User: The target is the bacterial TnpV protein: MAEQIYLTQYGLMAERHWREFLPAMVREMEANGTLMEALFEAQEITLDEMEALTRQLETEQKMTPQQAHDTAWEMIRERYILLPPEES

The starting binder is a nanobody, with both chains numbered sequentially: QVQLVESGGALVQPGGSLRLSCAASGFTFSKWSMRWYRQAPGKEREWVAYISRSGVRTSYEDSVKGRFTISRDDARNTVYLQMNSLKPEDTAVYYCAKPKSLHPLDRSLSWGQGTQVTVSS

Here is the predicted structure of the unmutated complex.
Amino acid sequence: MAEQIYLTQYGLMAERHWREFLPAMVREMEANGTLMEALFEAQEITLDEMEALTRQLETEQKMTPQQAHDTAWEMIRERYILLPPEES
Amino acid sequence: QVQLVESGGALVQPGGSLRLSCAASGFTFSKWSMRWYRQAPGKEREWVAYISRSGVRTSYEDSVKGRFTISRDDARNTVYLQMNSLKPEDTAVYYCAKPKSLHPLDRSLSWGQGTQVTVSS
Repeated sequence: MAEQIYLTQYGLMAERHWREFLPAMVREMEANGTLMEALFEAQEITLDEMEALTRQLETEQKMTPQQAHDTAWEMIRERYILLPPEES
Repeated sequence: QVQLVESGGALVQPGGSLRLSCAASGFTFSKWSMRWYRQAPGKEREWVAYISRSGVRTSYEDSVKGRFTISRDDARNTVYLQMNSLKPEDTAVYYCAKPKSLHPLDRSLSWGQGTQVTVSS
């Protein structure tokens, strides 16, 4: 397994969530050796989208930085990190 | 239409070097991570290398670390695999691959047709 030195807040959050709620996906990614790359990708995409949306909310909706960040997180968190569980 | 076209495969002697190219079209190249895979005769296709969409993160299968380097040129819509210190065990068809979706649940890949690398004396 590759080293985990590239994961930060969002990537670590994704790893915890995916292992708990999407274990079949995690098993497949581990068998293919792709889990760390997938987590890193989810992290980088989330960082990019958070930066862009927070900036947009601050400028277009005149939110404070904290309001914009919290709103952006609510809009983005389920796209790549907090994925729907494999079973309901 | 996503298209990935590999080139640069050849017959080389052990210890030699090759540079593979993968020309990409039909999508916004800079938005996507890219990968190289290989398939030896009688074996399943295996992952070889990864490069993030920004190019700042790379990773490699253990047997090629230190010998292979993945890189990308977003201006030319091309990903490369520089292969040094080639061994007979590196003989395979090499494929570049792109995720079909940014969504982690869609693990499917788009593939090129591959380029043959043969390392023999």

Reply: Every structure and binding effect discussed here is computed, not measured.

User: Suppose the binder has tyrosine 50 to leucine, serine 52 to glutamate and serine 54 to aspartate. Is it a poorer binder?

Reply: Yes, it is predicted to be far poorer. Tyr50 originally rests against the target's Glu37 and Glu41, and both serines graze its Glu44. The variant has no reliable placement. Adding acids beside an acidic helix plausibly causes repulsion, though no mutation is isolated.

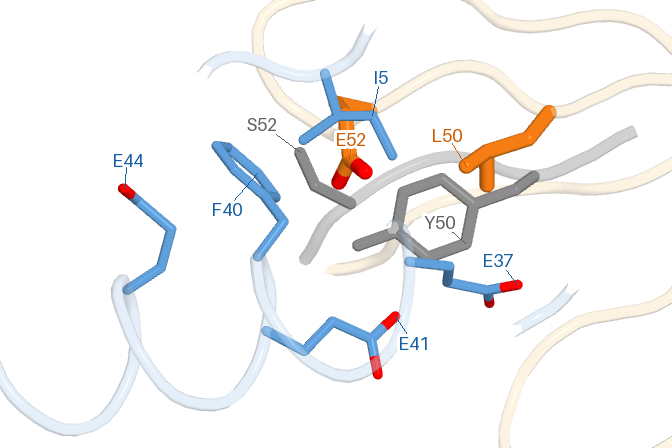
Tyrosine 50 to leucine and serine 52 to glutamate, old side chains gray and new orange, with target Glu37, Phe40, Glu41 and Glu44 in blue. Dashes in these pictures mark polar contacts in a single prediction; the description keeps to bonds found in a majority of the models.

User: What happens to affinity with serine 33 to aspartate, arginine 53 to phenylalanine and arginine 57 to leucine?

Reply: Predicted affinity falls sharply. In the starting binder, Ser33 hydrogen-bonds to the target's Glu41, Arg53 forms a salt bridge with its Asp48, and Arg57 lies against its Phe40. No convincing complex emerges afterward, perhaps because all three mutations make the binder more negative.

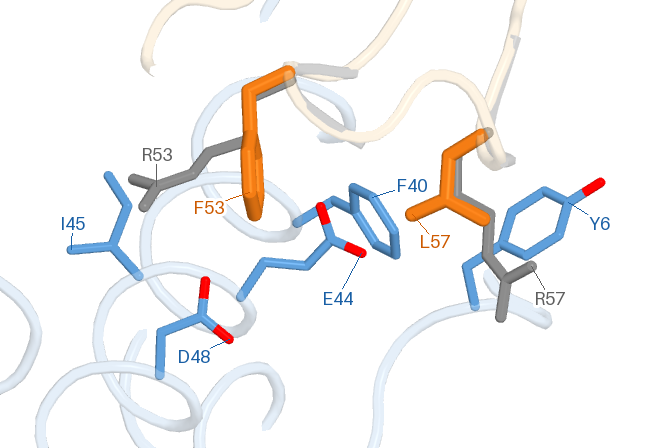
Arginine 53 to phenylalanine and arginine 57 to leucine, overlaid on the earlier pose near target Phe40 and Asp48.

User: Tighter or looser binding after arginine 57 to aspartate?

Reply: Much looser, by prediction. A long side chain touching target Phe40 becomes a short acid, and the binder's placement turns uncertain. Repulsion from nearby target Glu44 may contribute.

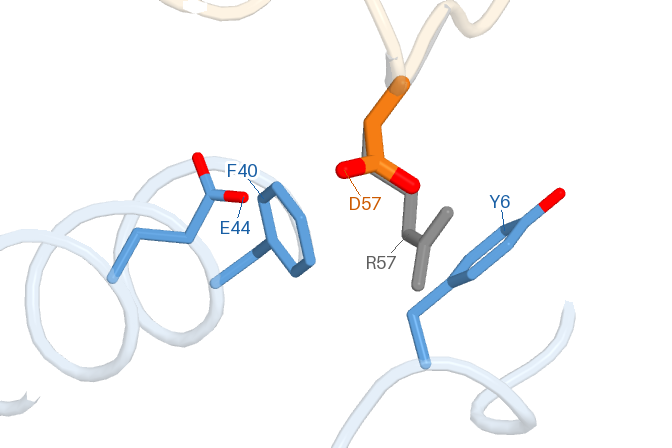
Arginine 57 to aspartate, overlaid on the earlier pose near target Tyr6, Phe40 and Glu44.

User: Suppose it carries tyrosine 50 to asparagine, leucine 105 to aspartate and arginine 107 to methionine. Does binding suffer?

Reply: Yes, predicted binding suffers badly, with no dependable pose. Besides altering Tyr50, this removes Leu105, which touches target Met25, and Arg107, which pairs with target Glu28. Both packing and charge pairing probably deteriorate.

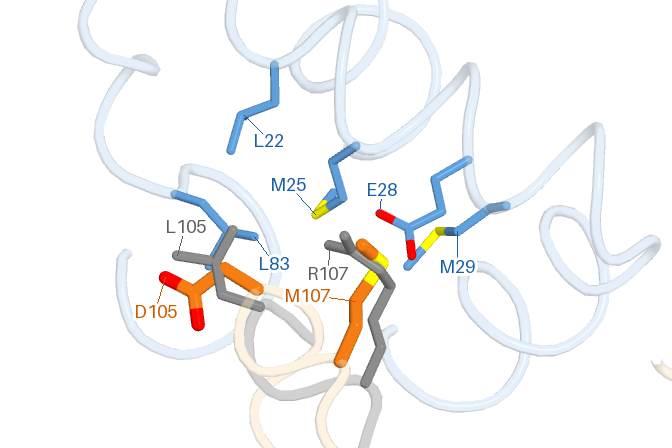
Arginine 107 to methionine and leucine 105 to aspartate, near target Met25, Glu28 and Met29.

User: How does affinity respond to arginine 107 to leucine alone?

Reply: Computed affinity drops steeply, and the binder cannot be placed confidently. Leucine cannot keep the salt bridge to target Glu28, suggesting that the starting design relies on it.

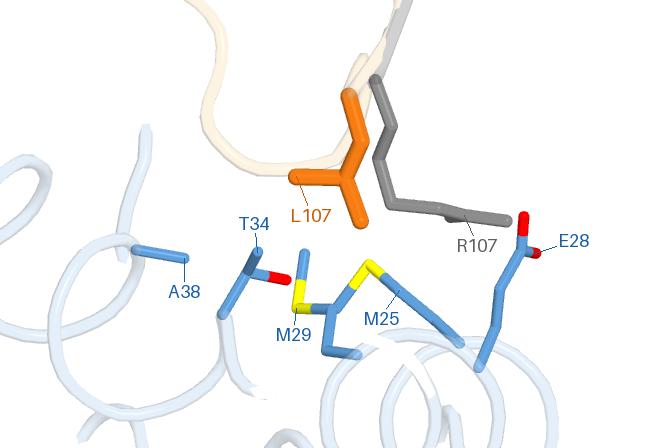
Arginine 107 to leucine, overlaid on the earlier pose near target Met25, Glu28 and Met29.

User: Tighter or looser with serine 33 to glutamate, leucine 105 to aspartate and arginine 107 to leucine?

Reply: Far looser in the prediction, with no trustworthy pose. Leu107 is already damaging alone, so the cost of the acids, which would face target Glu41 and Met25, is unknown.

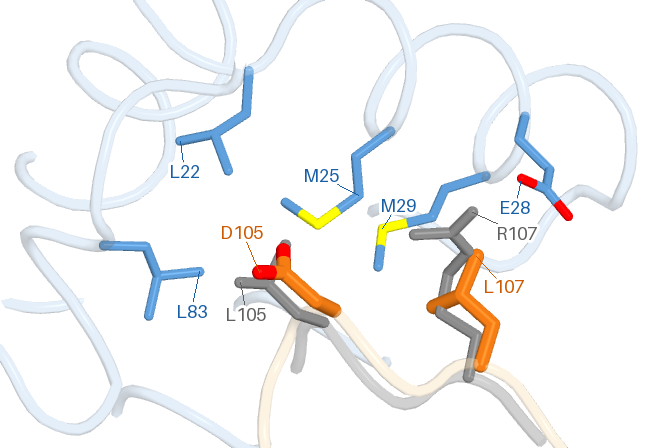
Arginine 107 to leucine and leucine 105 to aspartate, overlaid on the earlier pose near target Met25 and Glu28.

User: Suppose the mutations are serine 59 to asparagine, histidine 103 to glutamate and arginine 107 to serine. Is the binder poorer?

Reply: Yes, it is expected to be much poorer. Ser59 originally hydrogen-bonds to target Glu37, and His103 to the backbone of target Arg79. The new contacts are unresolved, and losing Arg107 might be explanation enough.

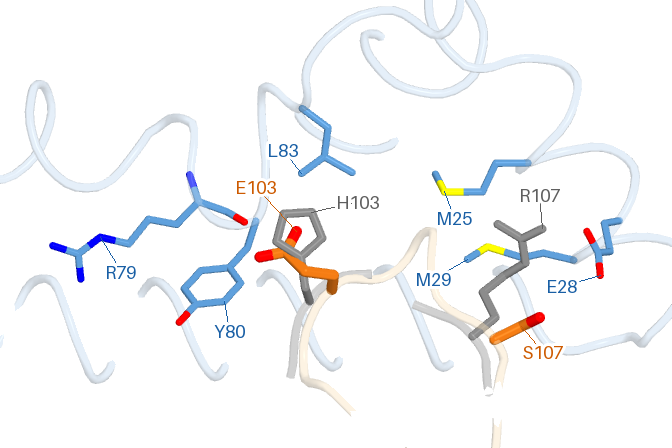
Arginine 107 to serine and histidine 103 to glutamate, overlaid on the earlier pose near target Glu28 and Arg79.

User: What does arginine 53 to asparagine do to affinity?

Reply: Modelled affinity plunges, leaving no clear binding arrangement. Short, neutral asparagine cannot replace the salt bridge to target Asp48, which appears important. The starting nanobody remains the best design so far.

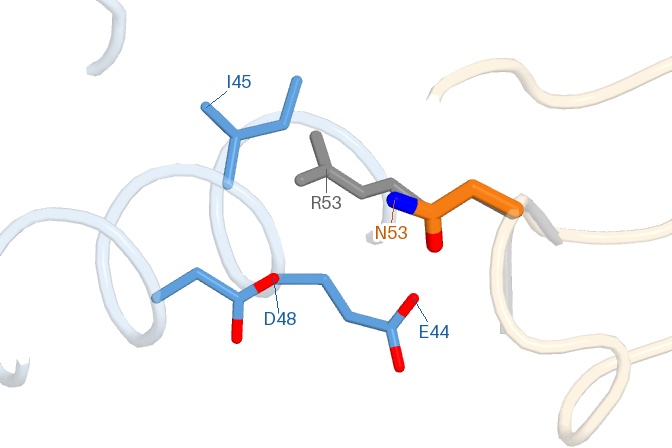
Arginine 53 to asparagine, overlaid on the earlier pose near target Glu44, Ile45 and Asp48.

User: Tighter or looser after arginine 57 to methionine, arginine 107 to phenylalanine and serine 108 to glutamate?

Reply: Tighter, as predicted, and all three carry forward. Met57 keeps the contact with target Phe40 and adds the target's Tyr6, Met36 and Glu37, while binder Val56 also reaches Tyr6. Phe107 trades the salt bridge for packing against target Met29. Position 108 makes no lasting contact either way. Broader nonpolar packing probably helps, but no single mutation can take the credit.

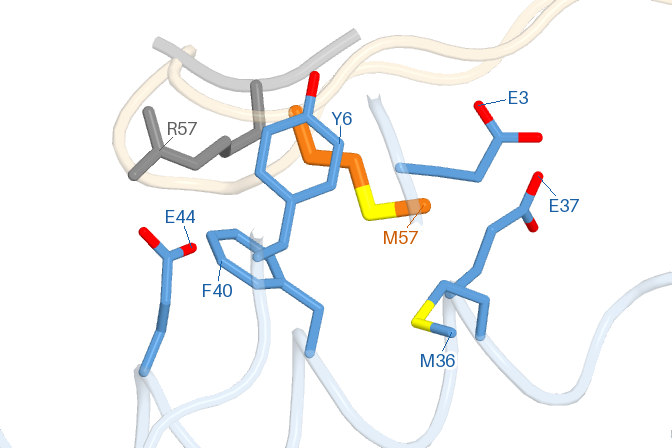
Arginine 57 to methionine, near target Tyr6, Met36, Glu37 and Phe40.

User: Suppose leucine 105 to arginine is added. Is the binder poorer?

Reply: No, it is predicted to be better, becoming the best design so far. Leucine touches target Met25, whereas arginine hydrogen-bonds to the backbone of target Pro84. Its reach, and its positive charge near target Glu86, may suit this loop.

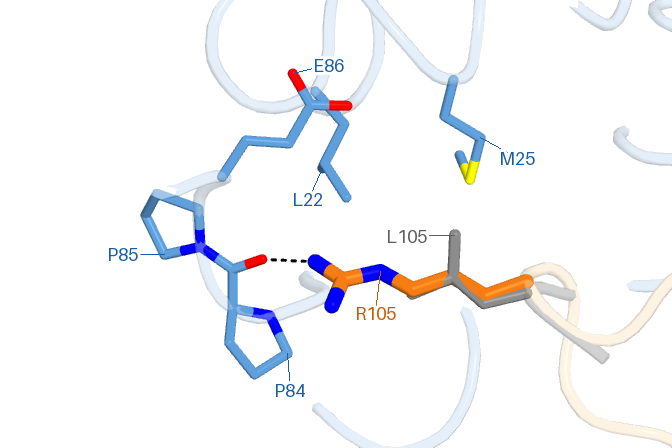
Leucine 105 to arginine, near target Leu22, Met25, Pro84 and Glu86.

User: What happens to affinity with tryptophan 32 to tyrosine?

Reply: Predicted affinity rises, and the mutation is kept. Neither residue steadily touches the target. Binder Arg35 gains a salt bridge to target Glu37, so the benefit may be indirect; local contacts do not explain it.

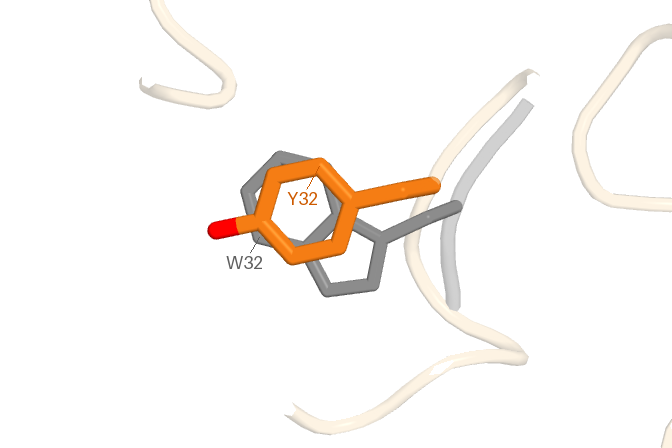
Tryptophan 32 to tyrosine, with no target residue close enough to draw.

User: Tighter or looser after serine 33 to glycine, tyrosine 50 to asparagine and phenylalanine 107 to leucine?

Reply: Much looser, as modelled. Target Glu41 loses its hydrogen bonds from binder positions 33 and 50 and its salt bridge with binder Arg35. Asn50 bonds to target Glu37 instead, and Leu107 misses target Met25, which Phe107 now touches. Binder Arg53 picks up contacts with Glu41, apparently too little to compensate.

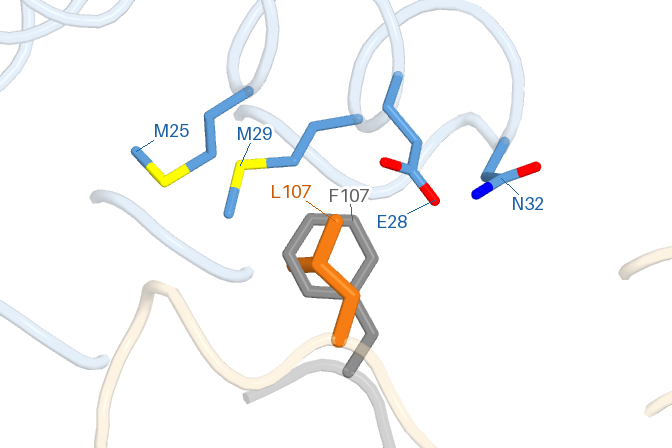
Phenylalanine 107 to leucine, near target Met25, Glu28 and Met29.

User: Suppose this round brings tyrosine 50 to histidine, leucine 102 to isoleucine and phenylalanine 107 to histidine. Is binding weaker?

Reply: Yes, computed binding is far weaker. Target Glu41 loses its links to binder positions 33, 35 and 50, and His107 makes no stable contact. Ile102 keeps target Ile45 and adds target Tyr80, but the losses seem to dominate.

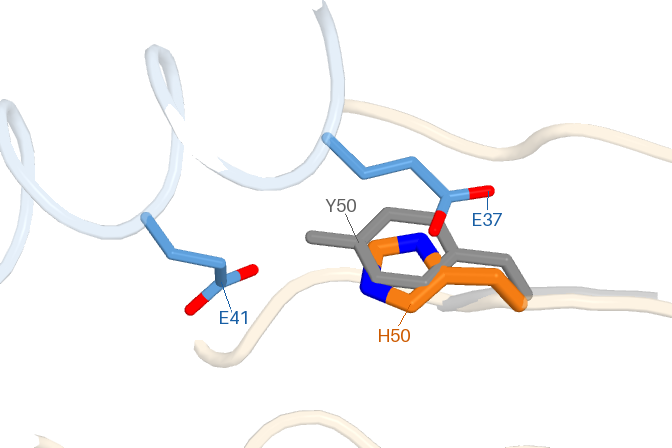
Tyrosine 50 to histidine, near target Glu37 and Glu41.

User: How does affinity change with valine 56 to leucine?

Reply: Predicted affinity holds about steady. Valine nestles against target Tyr6 and Phe40, while leucine only brushes them, suggesting some tolerance here. Val56 stays.

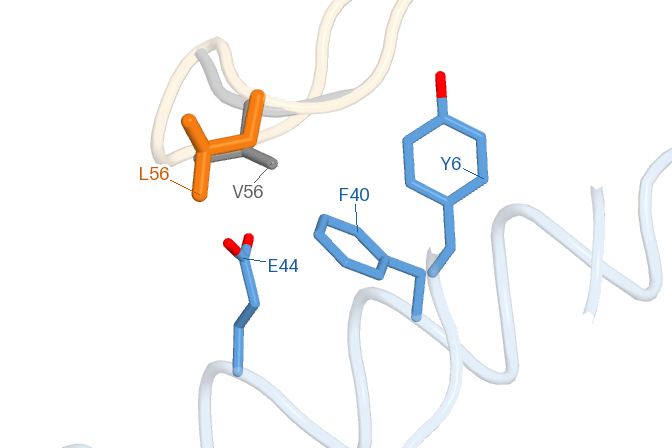
Valine 56 to leucine, near target Tyr6, Phe40 and Glu44.

User: Tighter or looser after histidine 103 to serine?

Reply: Neither, really, in the prediction. In the best design so far, His103 only grazes target Arg79, so serine probably has little to lose by making no steady contact. His103 is retained.

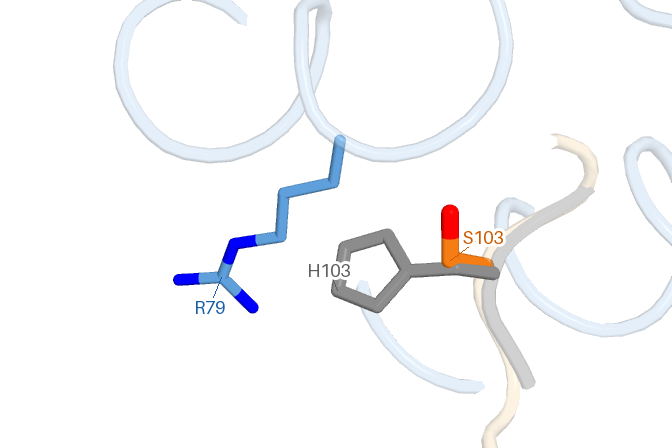
Histidine 103 to serine, near target Arg79.

User: Suppose serine 52 to tyrosine is present. Is the binder poorer?

Reply: Yes, it is predicted to be far poorer. Serine touches target Phe40, and tyrosine adds the target's Glu41 and Glu44. However, binder Arg35 loses its bridge to target Glu37, and binder Arg53 stops touching target Glu44 and Ile45. The bulky ring may displace its neighbors.

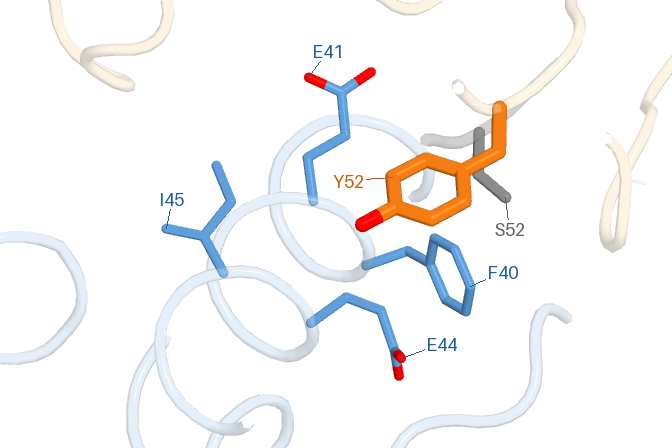
Serine 52 to tyrosine, near target Phe40, Glu41, Glu44 and Ile45.

User: What happens to affinity with arginine 105 to valine?

Reply: Expected affinity falls steeply, so arginine stays. Arg105 now lies along target Leu22 and Met25. Valine touches the target's Trp18, Met25 and Met29, while binder Pro104 loses target Trp18 and Leu83. The short, branched side chain may shift how the binder's CDR3 loop sits.

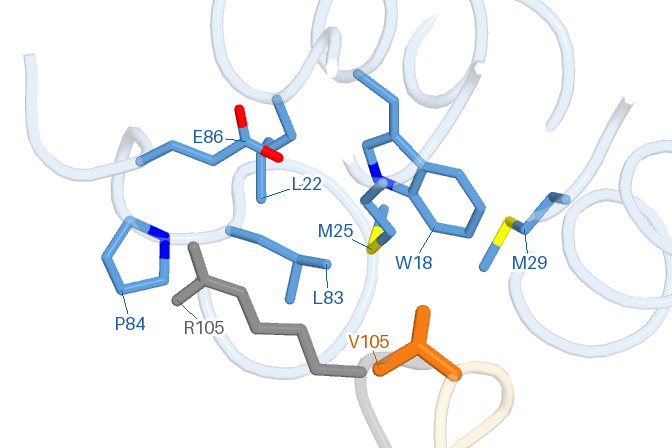
Arginine 105 to valine, near target Trp18, Leu22, Met25 and Leu83.

User: Which design is best overall, and what does this target want?

Reply: The best combines tryptophan 32 to tyrosine, arginine 57 to methionine, leucine 105 to arginine, arginine 107 to phenylalanine and serine 108 to glutamate. It is predicted to bind far better than the start, with a confidently modelled interface: QVQLVESGGALVQPGGSLRLSCAASGFTFSKYSMRWYRQAPGKEREWVAYISRSGVMTSYEDSVKGRFTISRDDARNTVYLQMNSLKPEDTAVYYCAKPKSLHPRDFELSWGQGTQVTVSS

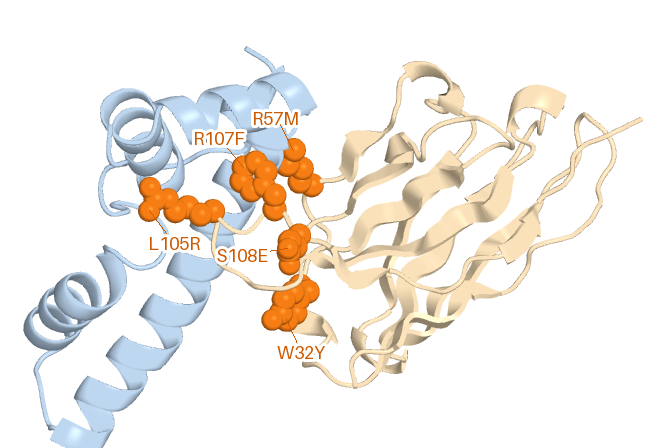
The whole final complex, target pale blue and binder pale orange, with side chains that differ from the start as orange spheres.

The predictions favor hydrogen-bond donors and positive charges along the target's acidic helix: binder Ser33, Arg35, Tyr50 and Ser59 around target Glu37 and Glu41, and binder Arg53 at target Asp48.

They also favor nonpolar packing alongside: binder Met57 against target Tyr6 and Phe40, Leu102 against target Ile45, Pro104 against target Trp18, Tyr80 and Leu83, and Phe107 against target Met25 and Met29. Among the residues tried, long arginine does best at binder position 105 and tyrosine at 32, while 56 and 103 appear more forgiving.

They disfavor acids facing the acidic helix, a bulky ring at binder position 52, valine at 105, and mutations that strip target Glu41 of its partners.